Side-chain substitutions in a nanobody directed at an integrase

The target is an integrase from Pseudomonadota, possibly a single domain of it: MVLNEVFGLLKSIGAVRSESEFSKDWLGRSECYLRSLRFVGTEPSISTIAVCASKLQHYGKRMCATHEHEYLGKRFLSLAEQCHAYINSTAEQTWMASL

The starting binder is a nanobody of 123 residues: AVQLQASGGGFVQPGGSLRLSCAASGFISSDDVMGWFRQAPGKEREFVSAIRTSNGDTYYADSVKGRFTISRDNSKNTVYLQMNSLRAEDTATYYCAAGLPFGIDRDFFFLYWGQGTQVTVSS

The predicted pose of the binder on its target:
């Protein structure tokens, strides 16, 4: 799941310190959000993935504006692209299933 | 691009006070952090203090808590560092910086840096 990859990167660079912090501060959801998804066996909402993609793009673009941060910025932008791909794939499954 | 201009450094006796200023030009995002780092000769640059633009939350290194106060004038896009009860160990070049709202005490996440201002605390 793309959110696990985003969490892994953010933790590795110290942007978040725990999964609870990632759920609350990065995703804007409850501290338990990711744990609850695993417990219930459900997928994250499209709105949550969209917020994550938007933040990755915002910070990724700003980091890419400087040489020192370009490598990390490109990693953020790549994960934002993965978030967008997830959104599109999920949407296609929905409307194609209604055919 | 953001440009930062730090000022207010100088010589002071131990126990004295100084106030540093950092004026930002250009766009500062509402989610950015502004703050101060310092570096003494032969030492690594270290975090001093920061303020979150969006809500005014403040952060301090343990070595300066209770002695330094960071504040911000939103109308002028300027931050201040009031330094009281200064010690010889506070002698350093002080750098103003602005950056991302994560890893607040880590210089890597500060994208824009001002020129340093010298603070010297000596008898």

The site is largely helical, with nonpolar and aromatic target residues lying alongside a charged one, Arg62. From the binder's third complementarity-determining region (CDR3), Leu100, Pro101 and Phe102 gather around target Tyr59, Arg106 and Phe109 meet target Ile13, and Phe108 and Leu111 lie against target His69. From CDR1, Asp31 hydrogen-bonds to target Tyr59 and Asp32 forms a salt bridge with target Arg62. Numbering runs sequentially along each chain and follows no antibody scheme.

All structures and binding outcomes here are computed predictions, not measurements. Each candidate is made from, and compared with, the best design so far, called the incumbent. Mutations are always in the binder.

Against the starting design, the Asp32 to Gly candidate loses heavily on predicted affinity. Glycine removes the carboxylate that pairs with target Arg62 and may also loosen CDR1, although the complex cannot be modelled reliably.

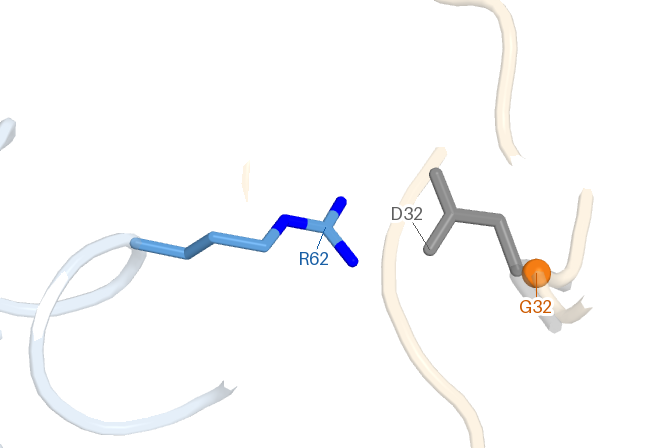
Asp32 to Gly overlaid on the incumbent's pose near target Arg62, with the old side chain in gray, the new residue in orange and the target in blue. Throughout, dashed lines are the polar contacts of just the one model drawn; some don't hold up in repeat predictions, and the text doesn't count them.

A candidate combining Asp32 to Trp with Leu111 to Ser is set against the incumbent, and its predicted binding is inferior. Its placement is uncertain, but it gives up both the charge facing target Arg62 and a nonpolar side chain resting on target Arg62 and His69. Either loss could be responsible.

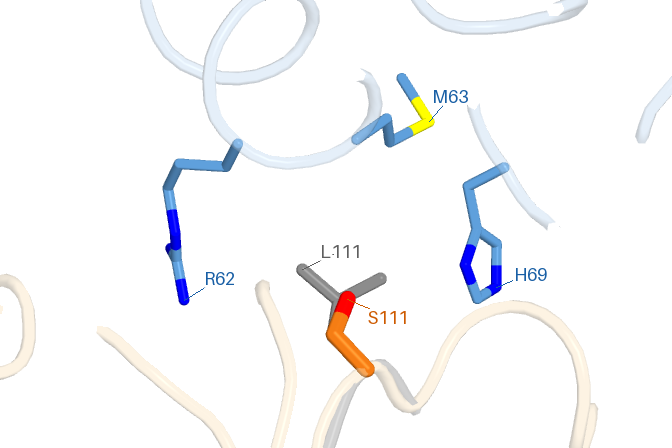
Leu111 to Ser overlaid on the incumbent's pose, with target Arg62, Met63 and His69.

Incorporating Leu100 to Phe and Phe110 to Tyr is predicted to boost affinity. The ring at 100 keeps leucine's contacts with target Tyr59 and Met63 and also reaches Arg62. Position 110, which only grazes target His69 as phenylalanine, has no lasting partner as tyrosine. Meanwhile, binder Phe102 gains target Met63 and Leu111 leaves target Arg62. The broader ring is a plausible cause, but the mutations arrive together, and both are carried forward.

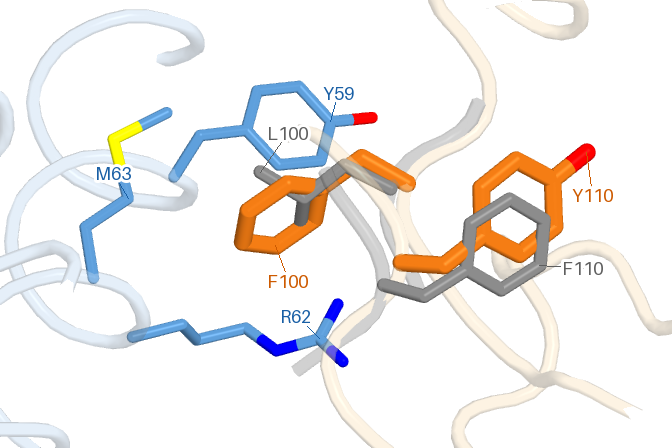
Leu100 to Phe and Phe110 to Tyr, with target Tyr59, Arg62 and Met63.

Against this new incumbent, Ser29 to Tyr wins on predicted affinity. The CDR1 serine scarcely reaches target Arg62, whereas tyrosine lies against both His58 and Arg62 of the target. The added surface apparently outweighs the loss of the binder's Asp31 hydrogen bond and of Phe102's contact with target Met63. Tyr29 is retained.

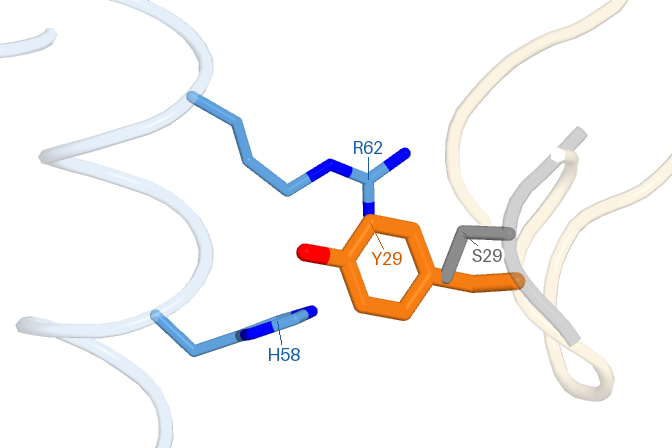
Ser29 to Tyr, with target His58 and Arg62.

When the reversion Phe100 to Leu is set against the incumbent, its computed binding is inferior. Leucine falls short of target Arg62, and binder Phe109 leaves target Ala15, although the Asp31 hydrogen bond returns. In this background the ring's extra reach appears useful, and Phe100 stays.

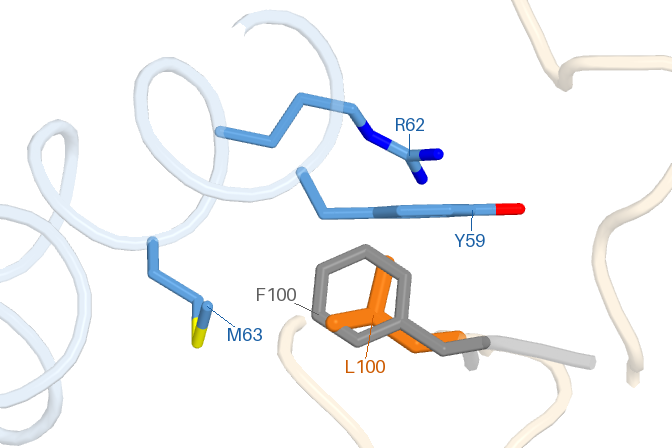
Phe100 to Leu, with target Tyr59, Arg62 and Met63.

Incorporating Phe100 to Ile and Phe102 to Arg is expected to reduce affinity sharply. No dependable binding mode emerges. Both rings beside target Tyr59 are gone, and a charge is probably ill suited to the nonpolar surface around target Trp26, but the two effects cannot be separated.

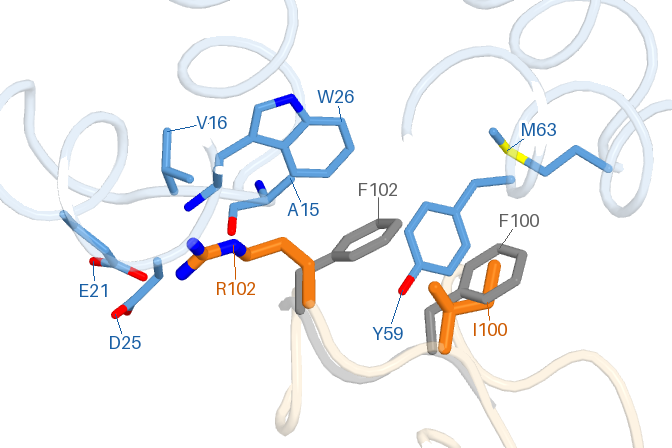
Phe100 to Ile and Phe102 to Arg overlaid on the incumbent's pose, with target residues including Trp26, Tyr59 and Met63.

The Phe102 to Leu candidate loses to the incumbent by a wide margin on predicted affinity. Leucine still meets target Trp26 and Tyr59, but both it and binder Phe109 lose target Ala15. Hydrophobicity alone seems insufficient where a larger, flat ring can span the site.

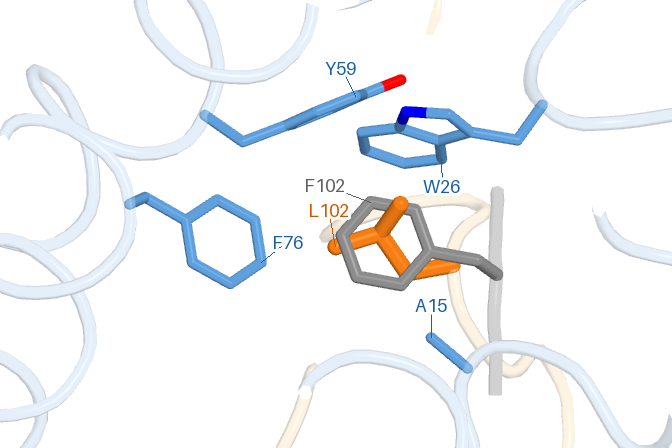
Phe102 to Leu, with target Ala15, Trp26, Tyr59 and Phe76.

The Phe108 to Leu candidate is compared with the incumbent, and its modelled binding is superior. Leucine keeps the backbone hydrogen bond to target His69 and the contact with target Leu72, while giving up the ring's packing against His69. Binder Leu111 regains target Arg62, suggesting that a smaller side chain lets this part of CDR3 settle more comfortably. Leu108 joins the incumbent.

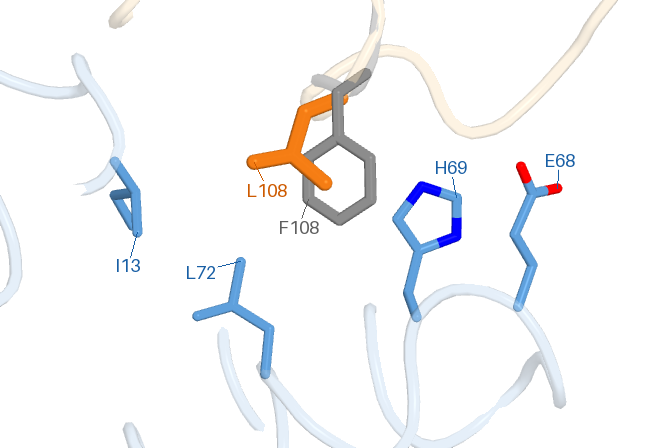
Phe108 to Leu, with target Ile13, Glu68, His69 and Leu72.

Incorporating Thr53 to Val and Phe100 to Leu is predicted to leave affinity about the same. Position 53, in CDR2, makes no persistent target contact with either side chain, and Leu100 again lets go of target Arg62. Neither mutation is adopted.

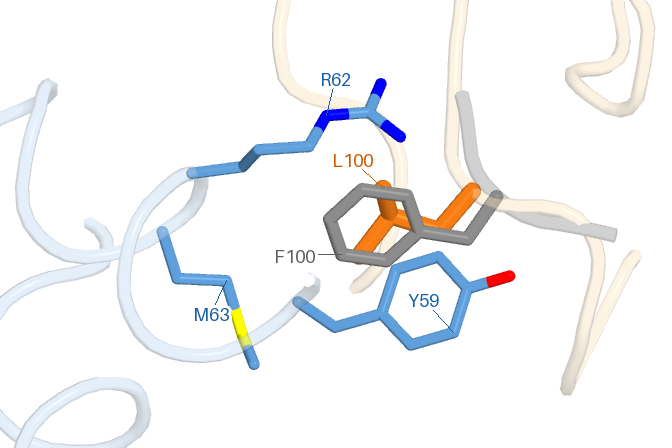
Phe100 to Leu in the double mutant, with target Tyr59, Arg62 and Met63.

Against the same incumbent, Phe100 to Leu alone ties on predicted affinity. Its contact with target Arg62 is lost, but binder Phe102 reaches target Phe76 and the Tyr110 backbone bonds to target His69, perhaps in compensation. The ring's advantage thus seems to depend on context, fading once Leu108 is present. The incumbent keeps Phe100.

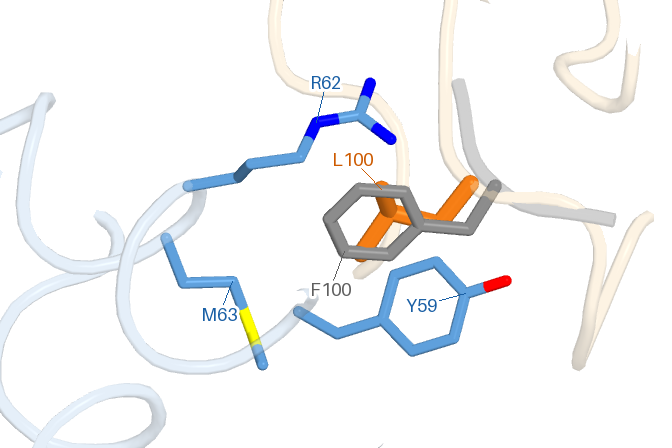
Phe100 to Leu alone, with target Tyr59, Arg62 and Met63.

Set against the incumbent, Gly103 to Ser shows far inferior computed binding. This CDR3 glycine makes a main-chain hydrogen bond with target Ala15, whereas serine bonds to the target backbone at Ile13 and Gly14. Binder Arg106 loses its bond to target Ile13, and Leu108 and Phe109 part from target Leu72 and Gly14, respectively. Even a small side chain seems to shift the loop out of register.

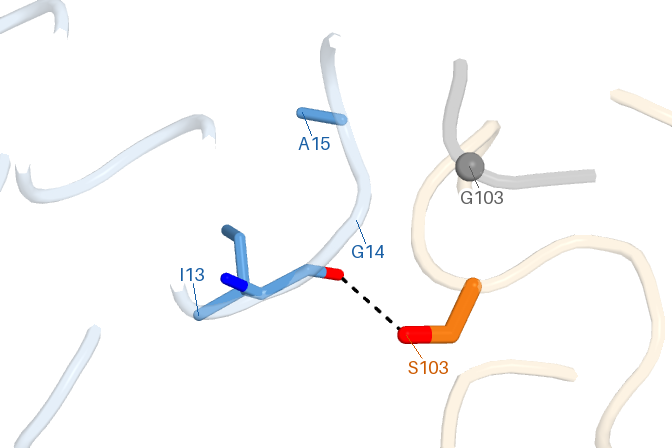
Gly103 to Ser, with target Ile13, Gly14 and Ala15.

Incorporating Leu111 to Ile is not expected to alter affinity appreciably. Isoleucine holds on to target His69 but not Arg62, which suggests that the latter contact contributes little from this position. Leu111 remains.

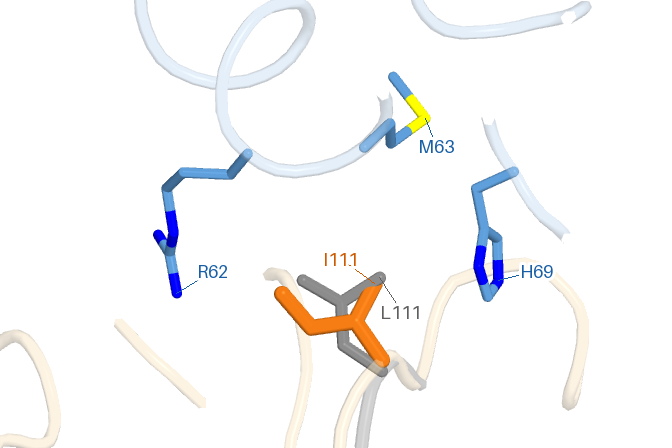
Leu111 to Ile, with target Arg62, Met63 and His69.

Against the incumbent, Phe102 to Tyr loses heavily on modelled affinity. The ring keeps target Ala15, Trp26 and Tyr59, and tyrosine adds hydrogen bonds to target Lys55 and the backbone of target Asp25. The contacts therefore do not explain the result; possibly the new bonds fail to repay the cost of stripping water from the hydroxyl.

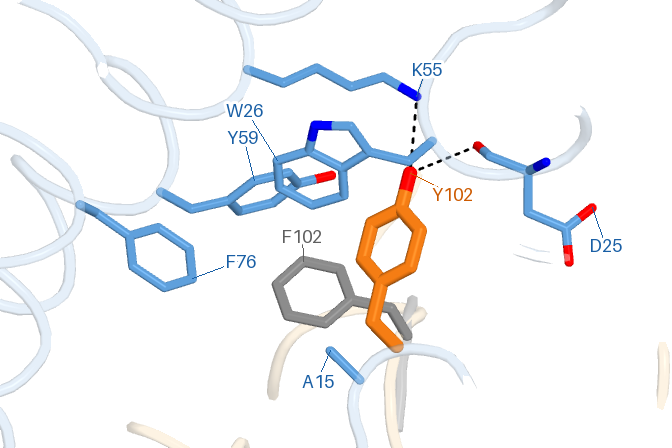
Phe102 to Tyr, with target residues including Asp25, Trp26, Lys55 and Tyr59.

The Tyr110 to Asn candidate is set against the incumbent, and its predicted binding is far inferior. Both residues merely brush target His69, but with asparagine the neighbouring binder residue, Phe109, loses target Gly14 and Ala15. The aromatic ring may act indirectly, by supporting the shape of CDR3.

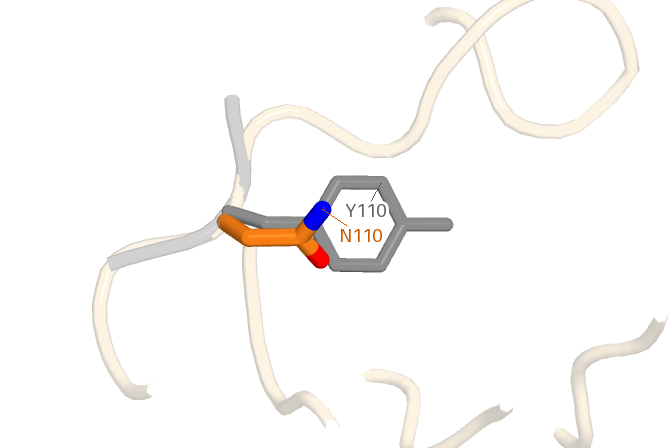
Tyr110 to Asn, with no target residue near enough to be drawn.

Incorporating Phe102 to Val and Leu108 to Met is predicted to reduce affinity greatly. The resulting complex is too uncertain to assign contacts. Valine is probably too short to bridge target Ala15, Trp26 and Tyr59, though methionine replacing the leucine beside target Leu72 may also contribute.

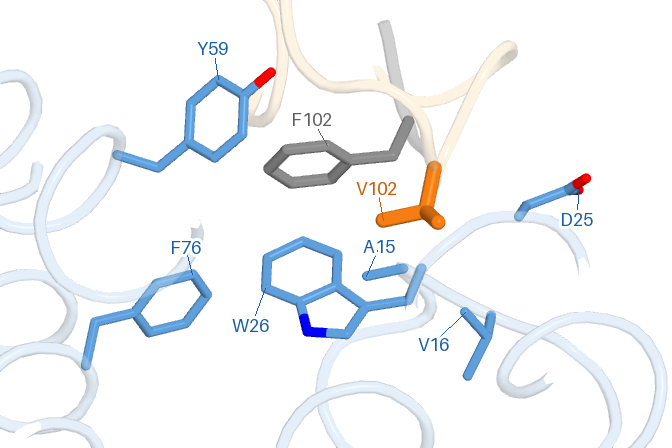
Phe102 to Val, with target residues including Ala15, Trp26 and Tyr59.

The candidate carrying Arg106 to Gly and Tyr110 to Phe falls far behind the incumbent on predicted affinity. It cannot be placed with confidence. Glycine lacks the side chain that bonds to the backbone of target Ile13, which seems more serious than losing a hydroxyl at the peripheral position 110, but neither mutation is tested alone.

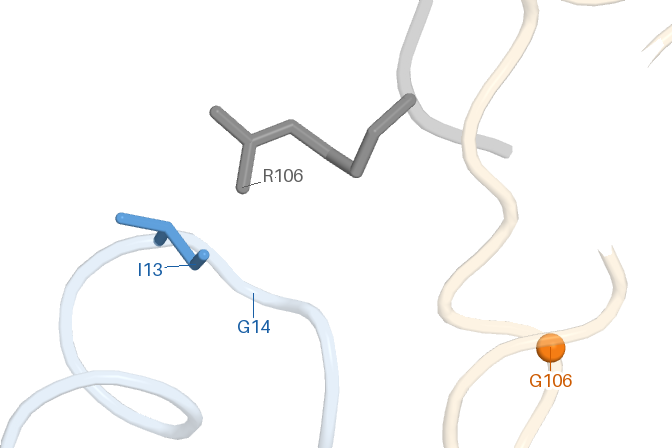
Arg106 to Gly overlaid on the incumbent's pose, with target Ile13 and Gly14.

When Asp32 to Leu is compared with the incumbent, its computed binding is far inferior. The salt bridge to target Arg62 disappears, and leucine finds no stable partner. New contacts from binder Phe102 and Phe109 to target Met63 do not compensate. Since leucine is broadly similar to aspartate in shape, the missing charge is the likely cause.

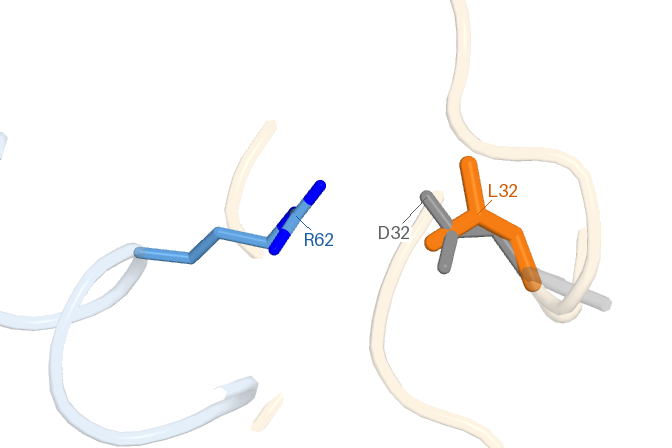
Asp32 to Leu, with target Arg62.

Incorporating Phe102 to Tyr and Gly103 to Asn is expected to reduce affinity severely. No trustworthy arrangement is obtained. The candidate combines a hydroxyl already disfavoured on its own with added bulk where the binder's backbone meets target Ala15, and both may interfere.

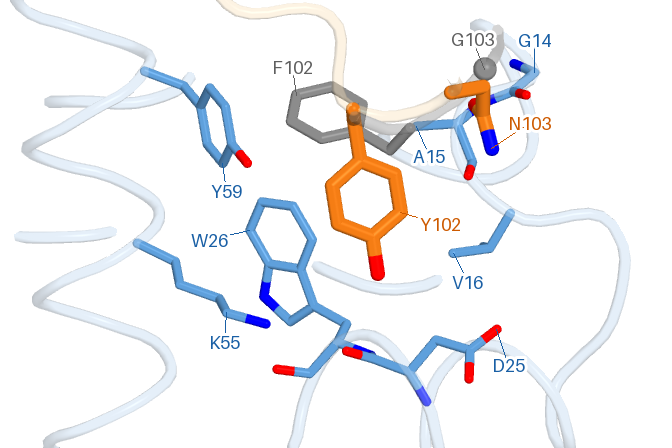
Phe102 to Tyr and Gly103 to Asn, with target residues including Gly14, Ala15, Trp26 and Tyr59.

Against the incumbent, Phe100 to Ser loses by a large margin on predicted affinity. Its geometry is unresolved, but a small polar residue presumably cannot cover target Tyr59 and Met63 as both phenylalanine and leucine do.

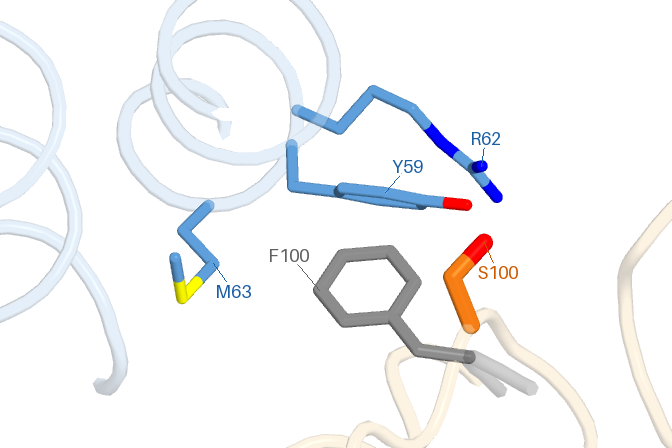
Phe100 to Ser overlaid on the incumbent's pose, with target Tyr59, Arg62 and Met63.

The best design overall carries Ser29 to Tyr, Leu100 to Phe, Phe108 to Leu and Phe110 to Tyr. Its interface is modelled with confidence, and it is predicted to bind far better than the start. Its sequence is: AVQLQASGGGFVQPGGSLRLSCAASGFIYSDDVMGWFRQAPGKEREFVSAIRTSNGDTYYADSVKGRFTISRDNSKNTVYLQMNSLRAEDTATYYCAAGFPFGIDRDLFYLYWGQGTQVTVSS

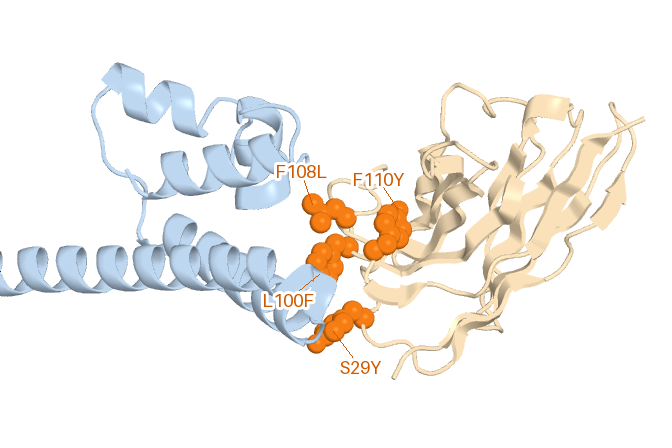
The final complex, with the target in pale blue, the binder in pale orange and the side chains that differ from the start as orange spheres.

For this target, the predictions favour a largely nonpolar CDR3 supported by an acidic residue in CDR1. The binder's Phe102 spans target Ala15, Trp26 and Tyr59, and fares best as a plain aromatic ring. Position 100 calls for a sizeable hydrophobic side chain over target Tyr59 and Met63, with phenylalanine matching or exceeding leucine, while leucine is preferred to phenylalanine at 108, beside target Leu72. In CDR1, Asp32 supplies the charge for target Arg62, and Tyr29 adds a ring against that arginine and target His58.

The predictions also favour keeping Gly103, and probably Arg106, against the target backbone from Ile13 to Ala15, along with an aromatic residue at 110, whereas position 111 accepts leucine or isoleucine. The changes they advise against are removing the charge at 32, shrinking or adding polarity to 102, giving 103 a side chain, and placing a small polar residue at 100 or 110.